# Reshaping a nanobody against a DUF98 protein

An arginine sits among glutamates on a helix bordering this site, next to strands that mix hydrophobic and charged side chains. The target is a DUF98 domain-containing protein from Streptomycetaceae, and the binder is a 124-residue nanobody. All structures and effects here are computed, with no experimental confirmation.

Target sequence: MPQVSVDAGVTRMLLCSDGSTTILLEALLDCPLAVLVASQQDVPVEELPERAVSALGLSPGDPVVERKSTLVAPDGAPASMNLVVFAAPPSGWSGSASDTAPLGKRLHEASTRQHREVLSYGVTEWPGDEAGDEPDDEAGRPCAYKESVIACDDGVRLYVLEKFHPDHVRLPADAGLLTATGRDAV

Starting nanobody: DVQLVESGGGLVQPGGSLRLSCAYSGSIRNVLHRDWYRQAPGKERELVAGIGINYGTLADSTNYADSVKGRFTISRDSAKNTVYLQMNSLKPEDTAVYYCNAQLSRGWRYRDYWGQGTQVTVSS

Co-folded model of the target and the binder:
């Protein structure tokens, strides 16, 4: 049996889990995380990712909110960058952009039951910080992602796309070697 | 930008097989996953199968619509930047235009890119 690195095993556990991503990341990093909302706005269904539209059963004209955020450690280090799409906030969560408590913690405080369905996971590129745009050496680094639907017991569904910072959620060494040159070989 | 070109559609008898191909051009570094959708006349476009992008030994994530599980298989060839949909045990209900789709995530933006579609017709 080939030896699996601990980092690869931890990453697979995070990506395959149907549990709370925030709790798993806090356990991995041994610190509390807060949410910083980069933007939150009503958007036309046509501007959403097709997977979100399909997963939530949205139709043109449905009111829908697109929320983009970062989970950060107390020192400001980013743990993940997240897209959340919802038509209405679930019970126990106001959906306020000024609230720094992660969604899963708010739902837990309100005793709202939730189920996560993992739609996909894989490798993509870390987006980096874009207030000013480049040069950002972190932009383009390979990172793990996870795409899920959270179904709450009040009938509300949330589409969630999470990208994990590669310093904390490590990829297998092969993946890291392939990103600097192999993806631009044209 | 990413451009997608489907091929492999056609007319086939019930119970037959087809393999669809979706060739990509452009940068794939921001592609999250590549999906096949289909749209039958008078119906909404529906997700058929999807595959996540993987580099190295982390296994690809795949998903399928319930109506095609066990009959369709999605796979990829990284060297050719191509995704395949192997369709076995085809039924008349599978008749549709099949579209490949790539979902890109760049910075904070997410965008879908679509191919032109390829017709699959299952008829006796």

Numbering runs sequentially along each chain, without an antibody scheme. Every replacement is in the binder, and each mutant is built on and compared with the working design, the best so far.

## 1. G52K and N54Y

Predicted binding to the target, given G52K and N54Y, drops sharply. In CDR2, G52 only grazes target Y145, and N54 has no stable partner. The mutant cannot be placed confidently, so we have no new contacts to interpret. We keep the starting design.

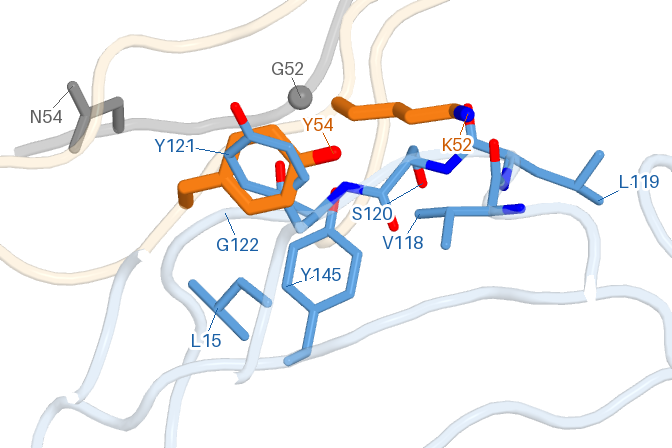
G52K and N54Y overlaid on the earlier pose near target Y121 and Y145, with old side chains gray, new ones orange and target residues blue. Only one of the repeated predictions is pictured each time, with dashes for its possible hydrogen bonds; the text follows the consensus of the predictions, so the two can differ.

## 2. L58M and S105E

What happens to predicted binding with L58M and S105E is that it goes up. In CDR2, methionine keeps leucine's contact with target R12 and adds Y121. In CDR3, glutamate trades serine's hydrogen bonds to target K163 for a salt bridge and lies against L161. Flexible packing and charge pairing could each contribute, and both replacements enter the working design.

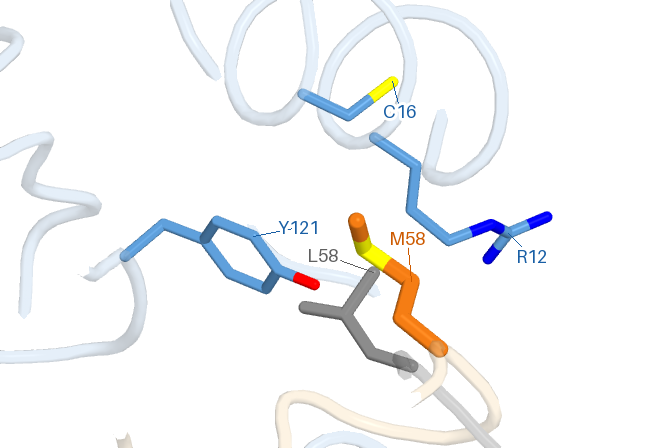
L58M near target R12 and Y121, with the old binder overlaid on the new pose.

## 3. R29F

Under R29F, predicted binding is essentially unaffected. The CDR1 arginine only brushes target E125 in this model, while phenylalanine packs against it. A ring offers an acid no complementary charge, which may be why the contact earns nothing. R29 stays.

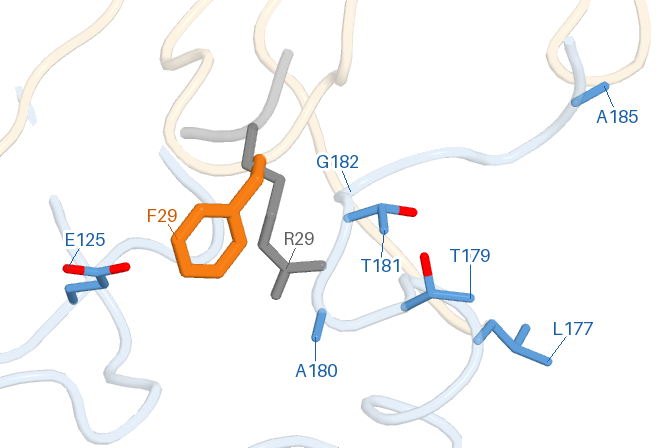
R29F beside target E125.

## 4. R29V and L32W

Computed binding, given R29V and L32W, stays level. Valine exchanges a faint contact with target E125 for equally faint ones with R183 and D184. Also in CDR1, tryptophan extends leucine's packing on target Y145 to T124 and L161, but binder Y110 loses L161. These changes may cancel, and neither replacement is kept.

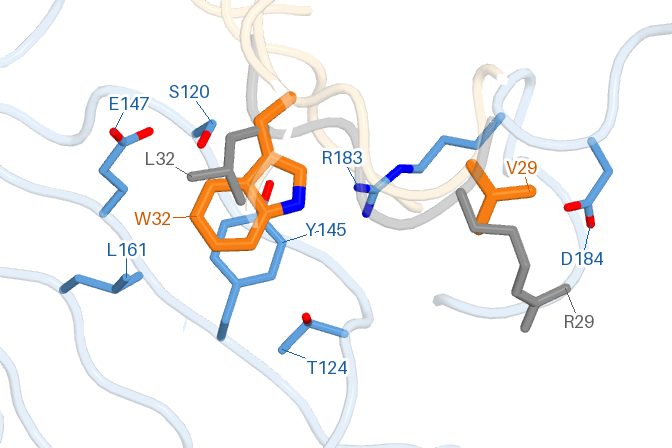
L32W and R29V with target T124, Y145, L161, R183 and D184.

## 5. A59Y and W108G

With A59Y and W108G, predicted binding goes down steeply. W108 in CDR3 covers target K68, M81, N82, L83, P127, L161 and K163; glycine manages only a backbone hydrogen bond to K68. In CDR2, tyrosine loses alanine's backbone bond to target Y121, and the pose shifts. I suspect the missing indole most, though the pair cannot prove it. Both are discarded.

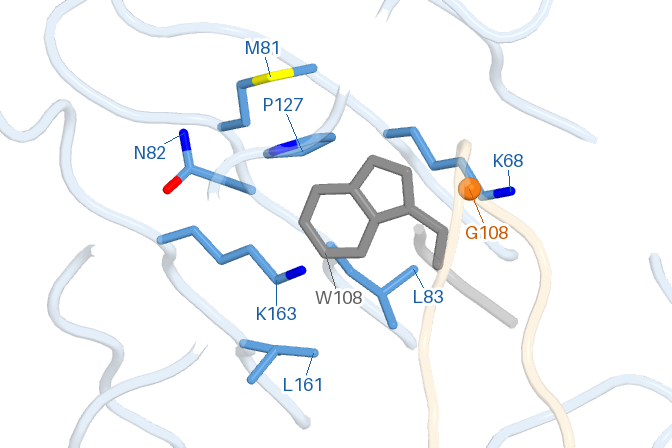
W108G with target K68, M81, L83, L161 and K163.

## 6. Y55N and D112S

Under Y55N and D112S, modelled binding is better. The CDR2 tyrosine gives up broad packing, including target R12, L15, V123 and P172, while asparagine just reaches D174, A175 and L177. In CDR3, serine removes a negative charge near target E50, which both residues merely graze. Repulsion may be eased, but the contacts do not explain the gain. We carry both forward.

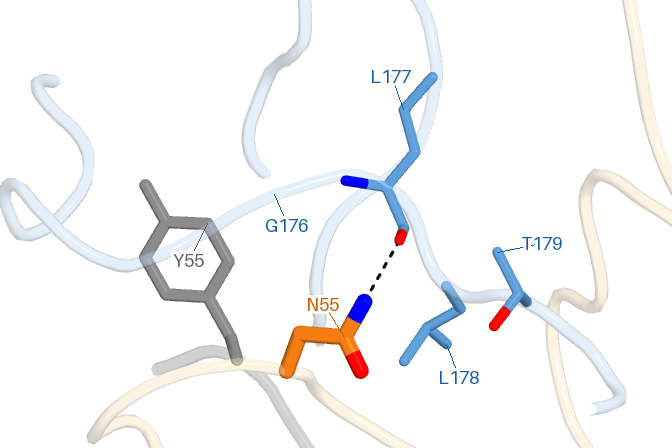
Y55N near target G176 to T179, with the old binder overlaid on the new pose.

## 7. G52R

Predicted binding, given G52R, holds level. Where glycine skims target Y121 and Y145, arginine packs on Y145 and hydrogen-bonds to the V123 backbone. A long side chain apparently can fit, with a shift in pose, but brings no net benefit. G52 stays.

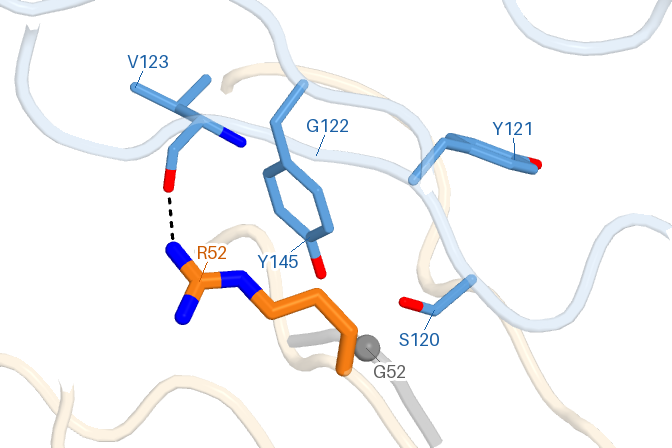
G52R with target Y121, V123 and Y145.

## 8. Y110W

What Y110W does to predicted binding is raise it. This CDR3 tyrosine rests on target P49 and L161; tryptophan keeps both and adds L83, probably because the larger ring covers this hydrophobic patch more fully. Binder L32 also gains target L161, and binder N54 bonds to the target's Y121 backbone. W110 joins the working design.

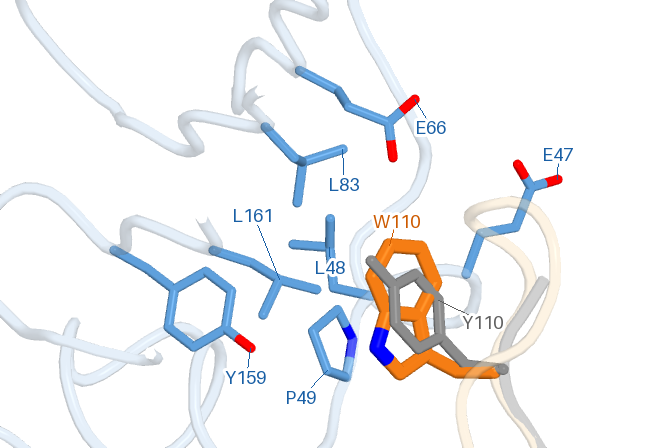
Y110W with target P49, L83 and L161.

## 9. W110A

Under W110A, computed binding is far worse. Alanine holds none of the indole's contacts with target P49, L83 and L161, and the pose shifts. New contacts elsewhere fail to compensate, which argues that covering this patch matters. We keep W110.

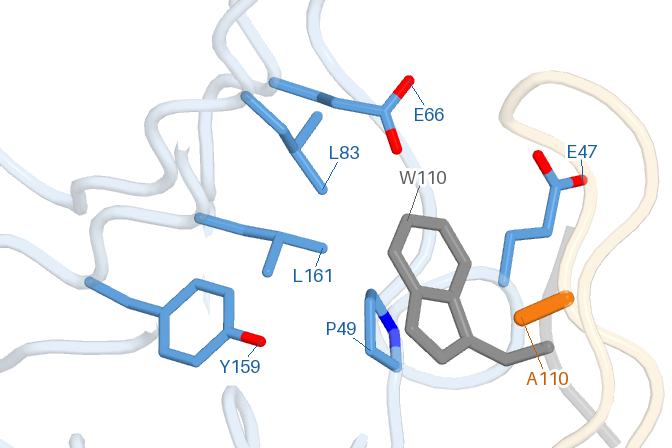
W110A with target P49, L83 and L161.

## 10. G52I and L104V

Predicted binding, given G52I and L104V, falls sharply. Isoleucine packs on target S120, which glycine only skims, while CDR3 position 104 has no stable target contact either way. The pose shifts and binder L32 loses its backbone bond to target Y145. Since arginine is tolerated at 52, branching or altered CDR3 support seems likelier than size alone. Neither replacement is kept.

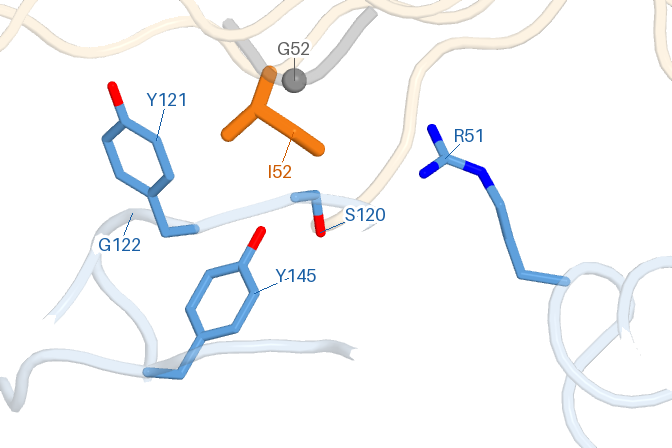
G52I with target S120 and Y145.

## 11. G52I and W110A

With G52I and W110A together, predicted binding goes down heavily, and no reliable pose emerges. Stripping the indole from target P49, L83 and L161 is already very costly alone, so we learn little about isoleucine near target S120. The working design stands.

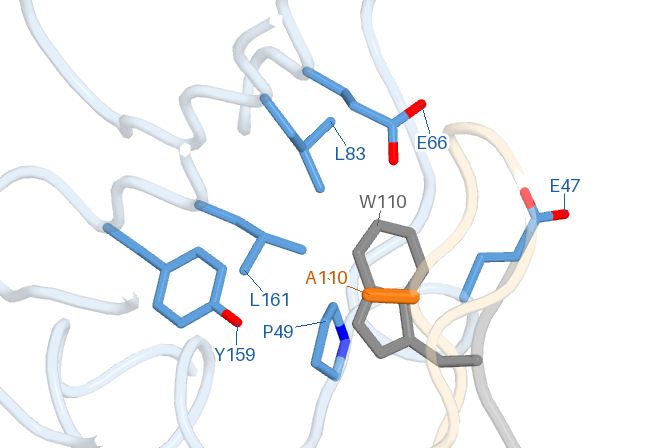
W110A with target P49, L83 and L161.

## 12. T57L and R111Y

Under T57L and R111Y, modelled binding is worse. T57 in CDR2 hydrogen-bonds to target D174 through both backbone and side chain. Leucine, lacking a hydroxyl, lies on target G122 and P172 instead, and the pose shifts. CDR3 position 111 has no stable partner before or after, so I suspect the lost polar contacts. Both replacements are dropped.

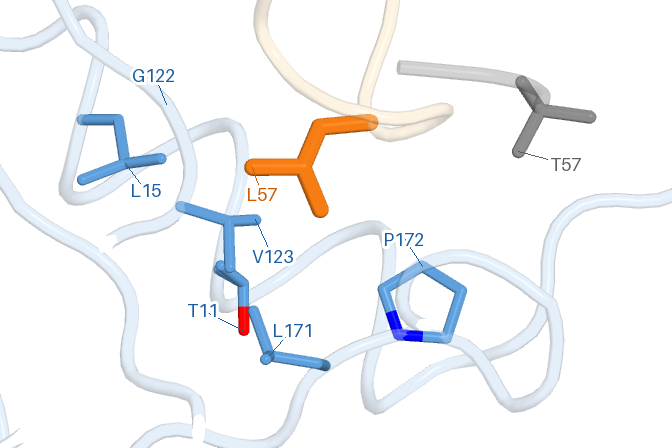
T57L near target G122 and P172, with the old binder overlaid on the new pose.

## 13. G50A and G107P

Computed binding, given G50A and G107P, drops a long way. CDR2 position 50 grazes target R51 either way. In CDR3, proline swaps glycine's light contacts with target E130 and K163 for packing on P127. Either replacement could restrict a backbone conformation that glycine allows, so we keep both glycines.

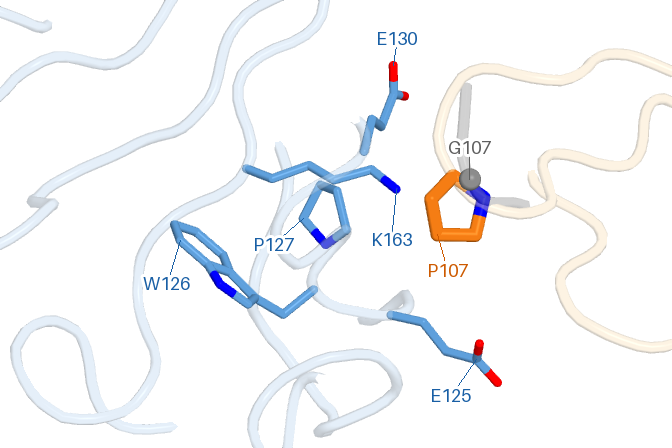
G107P with target P127, E130 and K163.

## 14. M58G

What happens to predicted binding with M58G is that it goes down. In the working design, methionine lies across target L15, G122, V123 and P172, whereas glycine holds nothing steadily. The lost hydrophobic packing is the likely cost, and M58 stays.

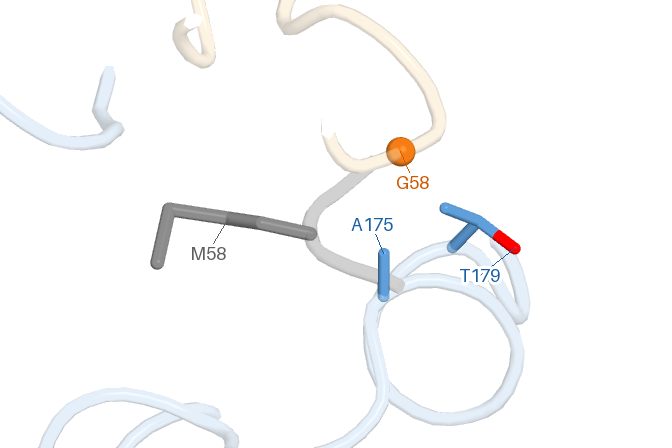
M58G near target A175 and T179, with the old binder overlaid on the new pose.

## 15. R109S

Under R109S, predicted binding is worse. Neither side chain has a stable target contact, so direct interactions cannot explain it. The pose shifts and CDR1 loses contacts, hinting that this CDR3 arginine supports loop shape or charge balance. We keep it.

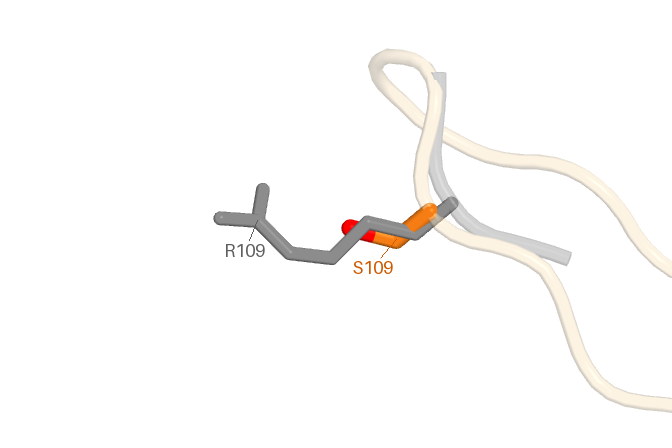
R109S, with no target residue close enough to draw.

## 16. R34P

Modelled binding, given R34P, drops. The CDR1 arginine only brushes target T179 and A180, and proline has no stable partner. Binder I28 loses its backbone bond to target A180, and binder R29 its salt bridge to target E125, suggesting that proline distorts the loop. R34 stays.

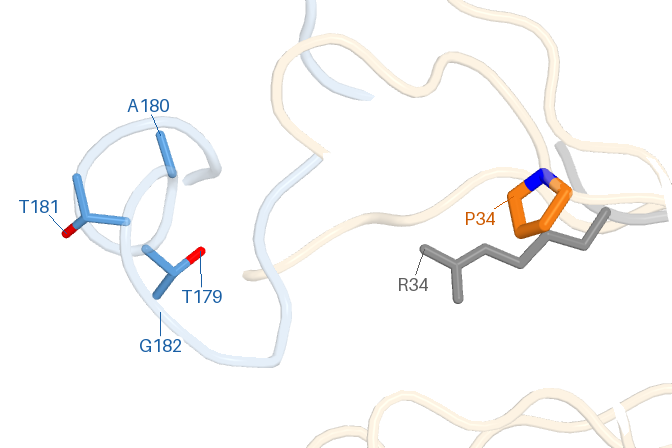
R34P near target T179 and A180.

## 17. S27D and N55Y

With S27D and N55Y, predicted binding goes down. In the working design, N55 packs on target A175 and L178 and hydrogen-bonds to D184 and the G176 backbone. Tyrosine turns instead to target R12, L15, V123 and P172, and the pose shifts. In CDR1, aspartate loses serine's light contact with target T179. The result fits a preference for asparagine at 55 without isolating it, and neither replacement is kept.

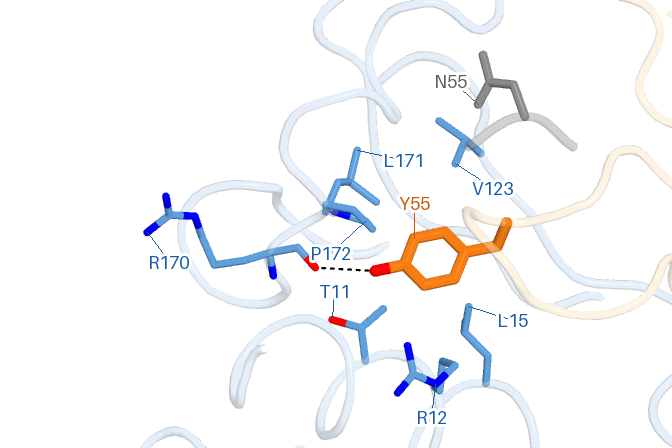
N55Y near target R12, L15, V123 and P172, with the old binder overlaid on the new pose.

## What this target wants

The best design is mutant 8, carrying Y55N, L58M, S105E, Y110W and D112S. Its modelled interface is confident, and its predicted binding is far better than the starting nanobody's.

Final nanobody: DVQLVESGGGLVQPGGSLRLSCAYSGSIRNVLHRDWYRQAPGKERELVAGIGINNGTMADSTNYADSVKGRFTISRDSAKNTVYLQMNSLKPEDTAVYYCNAQLERGWRWRSYWGQGTQVTVSS

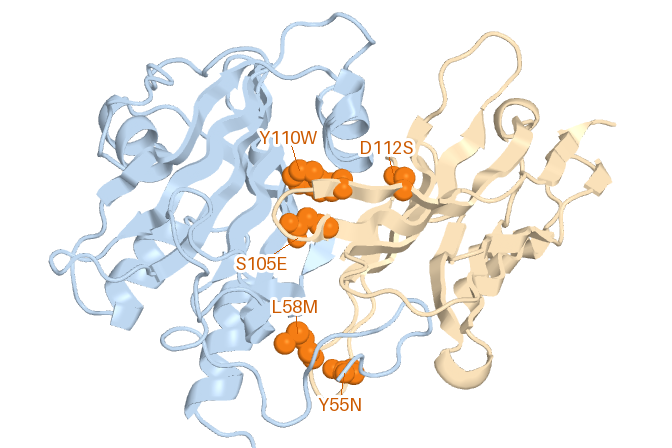
The final complex, with the target pale blue, the binder pale orange and side chains differing from the start as orange spheres.

The predictions favor large aromatics in CDR3. Tryptophan at 110, over target P49, L83 and L161, beats tyrosine and is far ahead of alanine. W108 covers the neighboring surface around target M81, though its removal is tested only in a pair. In CDR2, they favor a hydrophobic side chain at 58, such as methionine, against target L15, V123 and P172.

Polar partners surround this packing. Binder E105 pairs with target K163, and small hydrogen-bonding residues at binder 55 and 57 meet the target loop from D174 to D184. These preferences, like that for serine at 112, rest on paired replacements. Binder D35 with target R51, H33 with target E147, and R106 with target E125 complete the picture but are untested.

The models argue against shrinking binder 58 or 110, placing proline at 34, or trading R109 for serine, and less directly against disturbing G50 and G107. Extra bulk at 29, 32 or 52 brings no predicted gain, even where it adds contacts.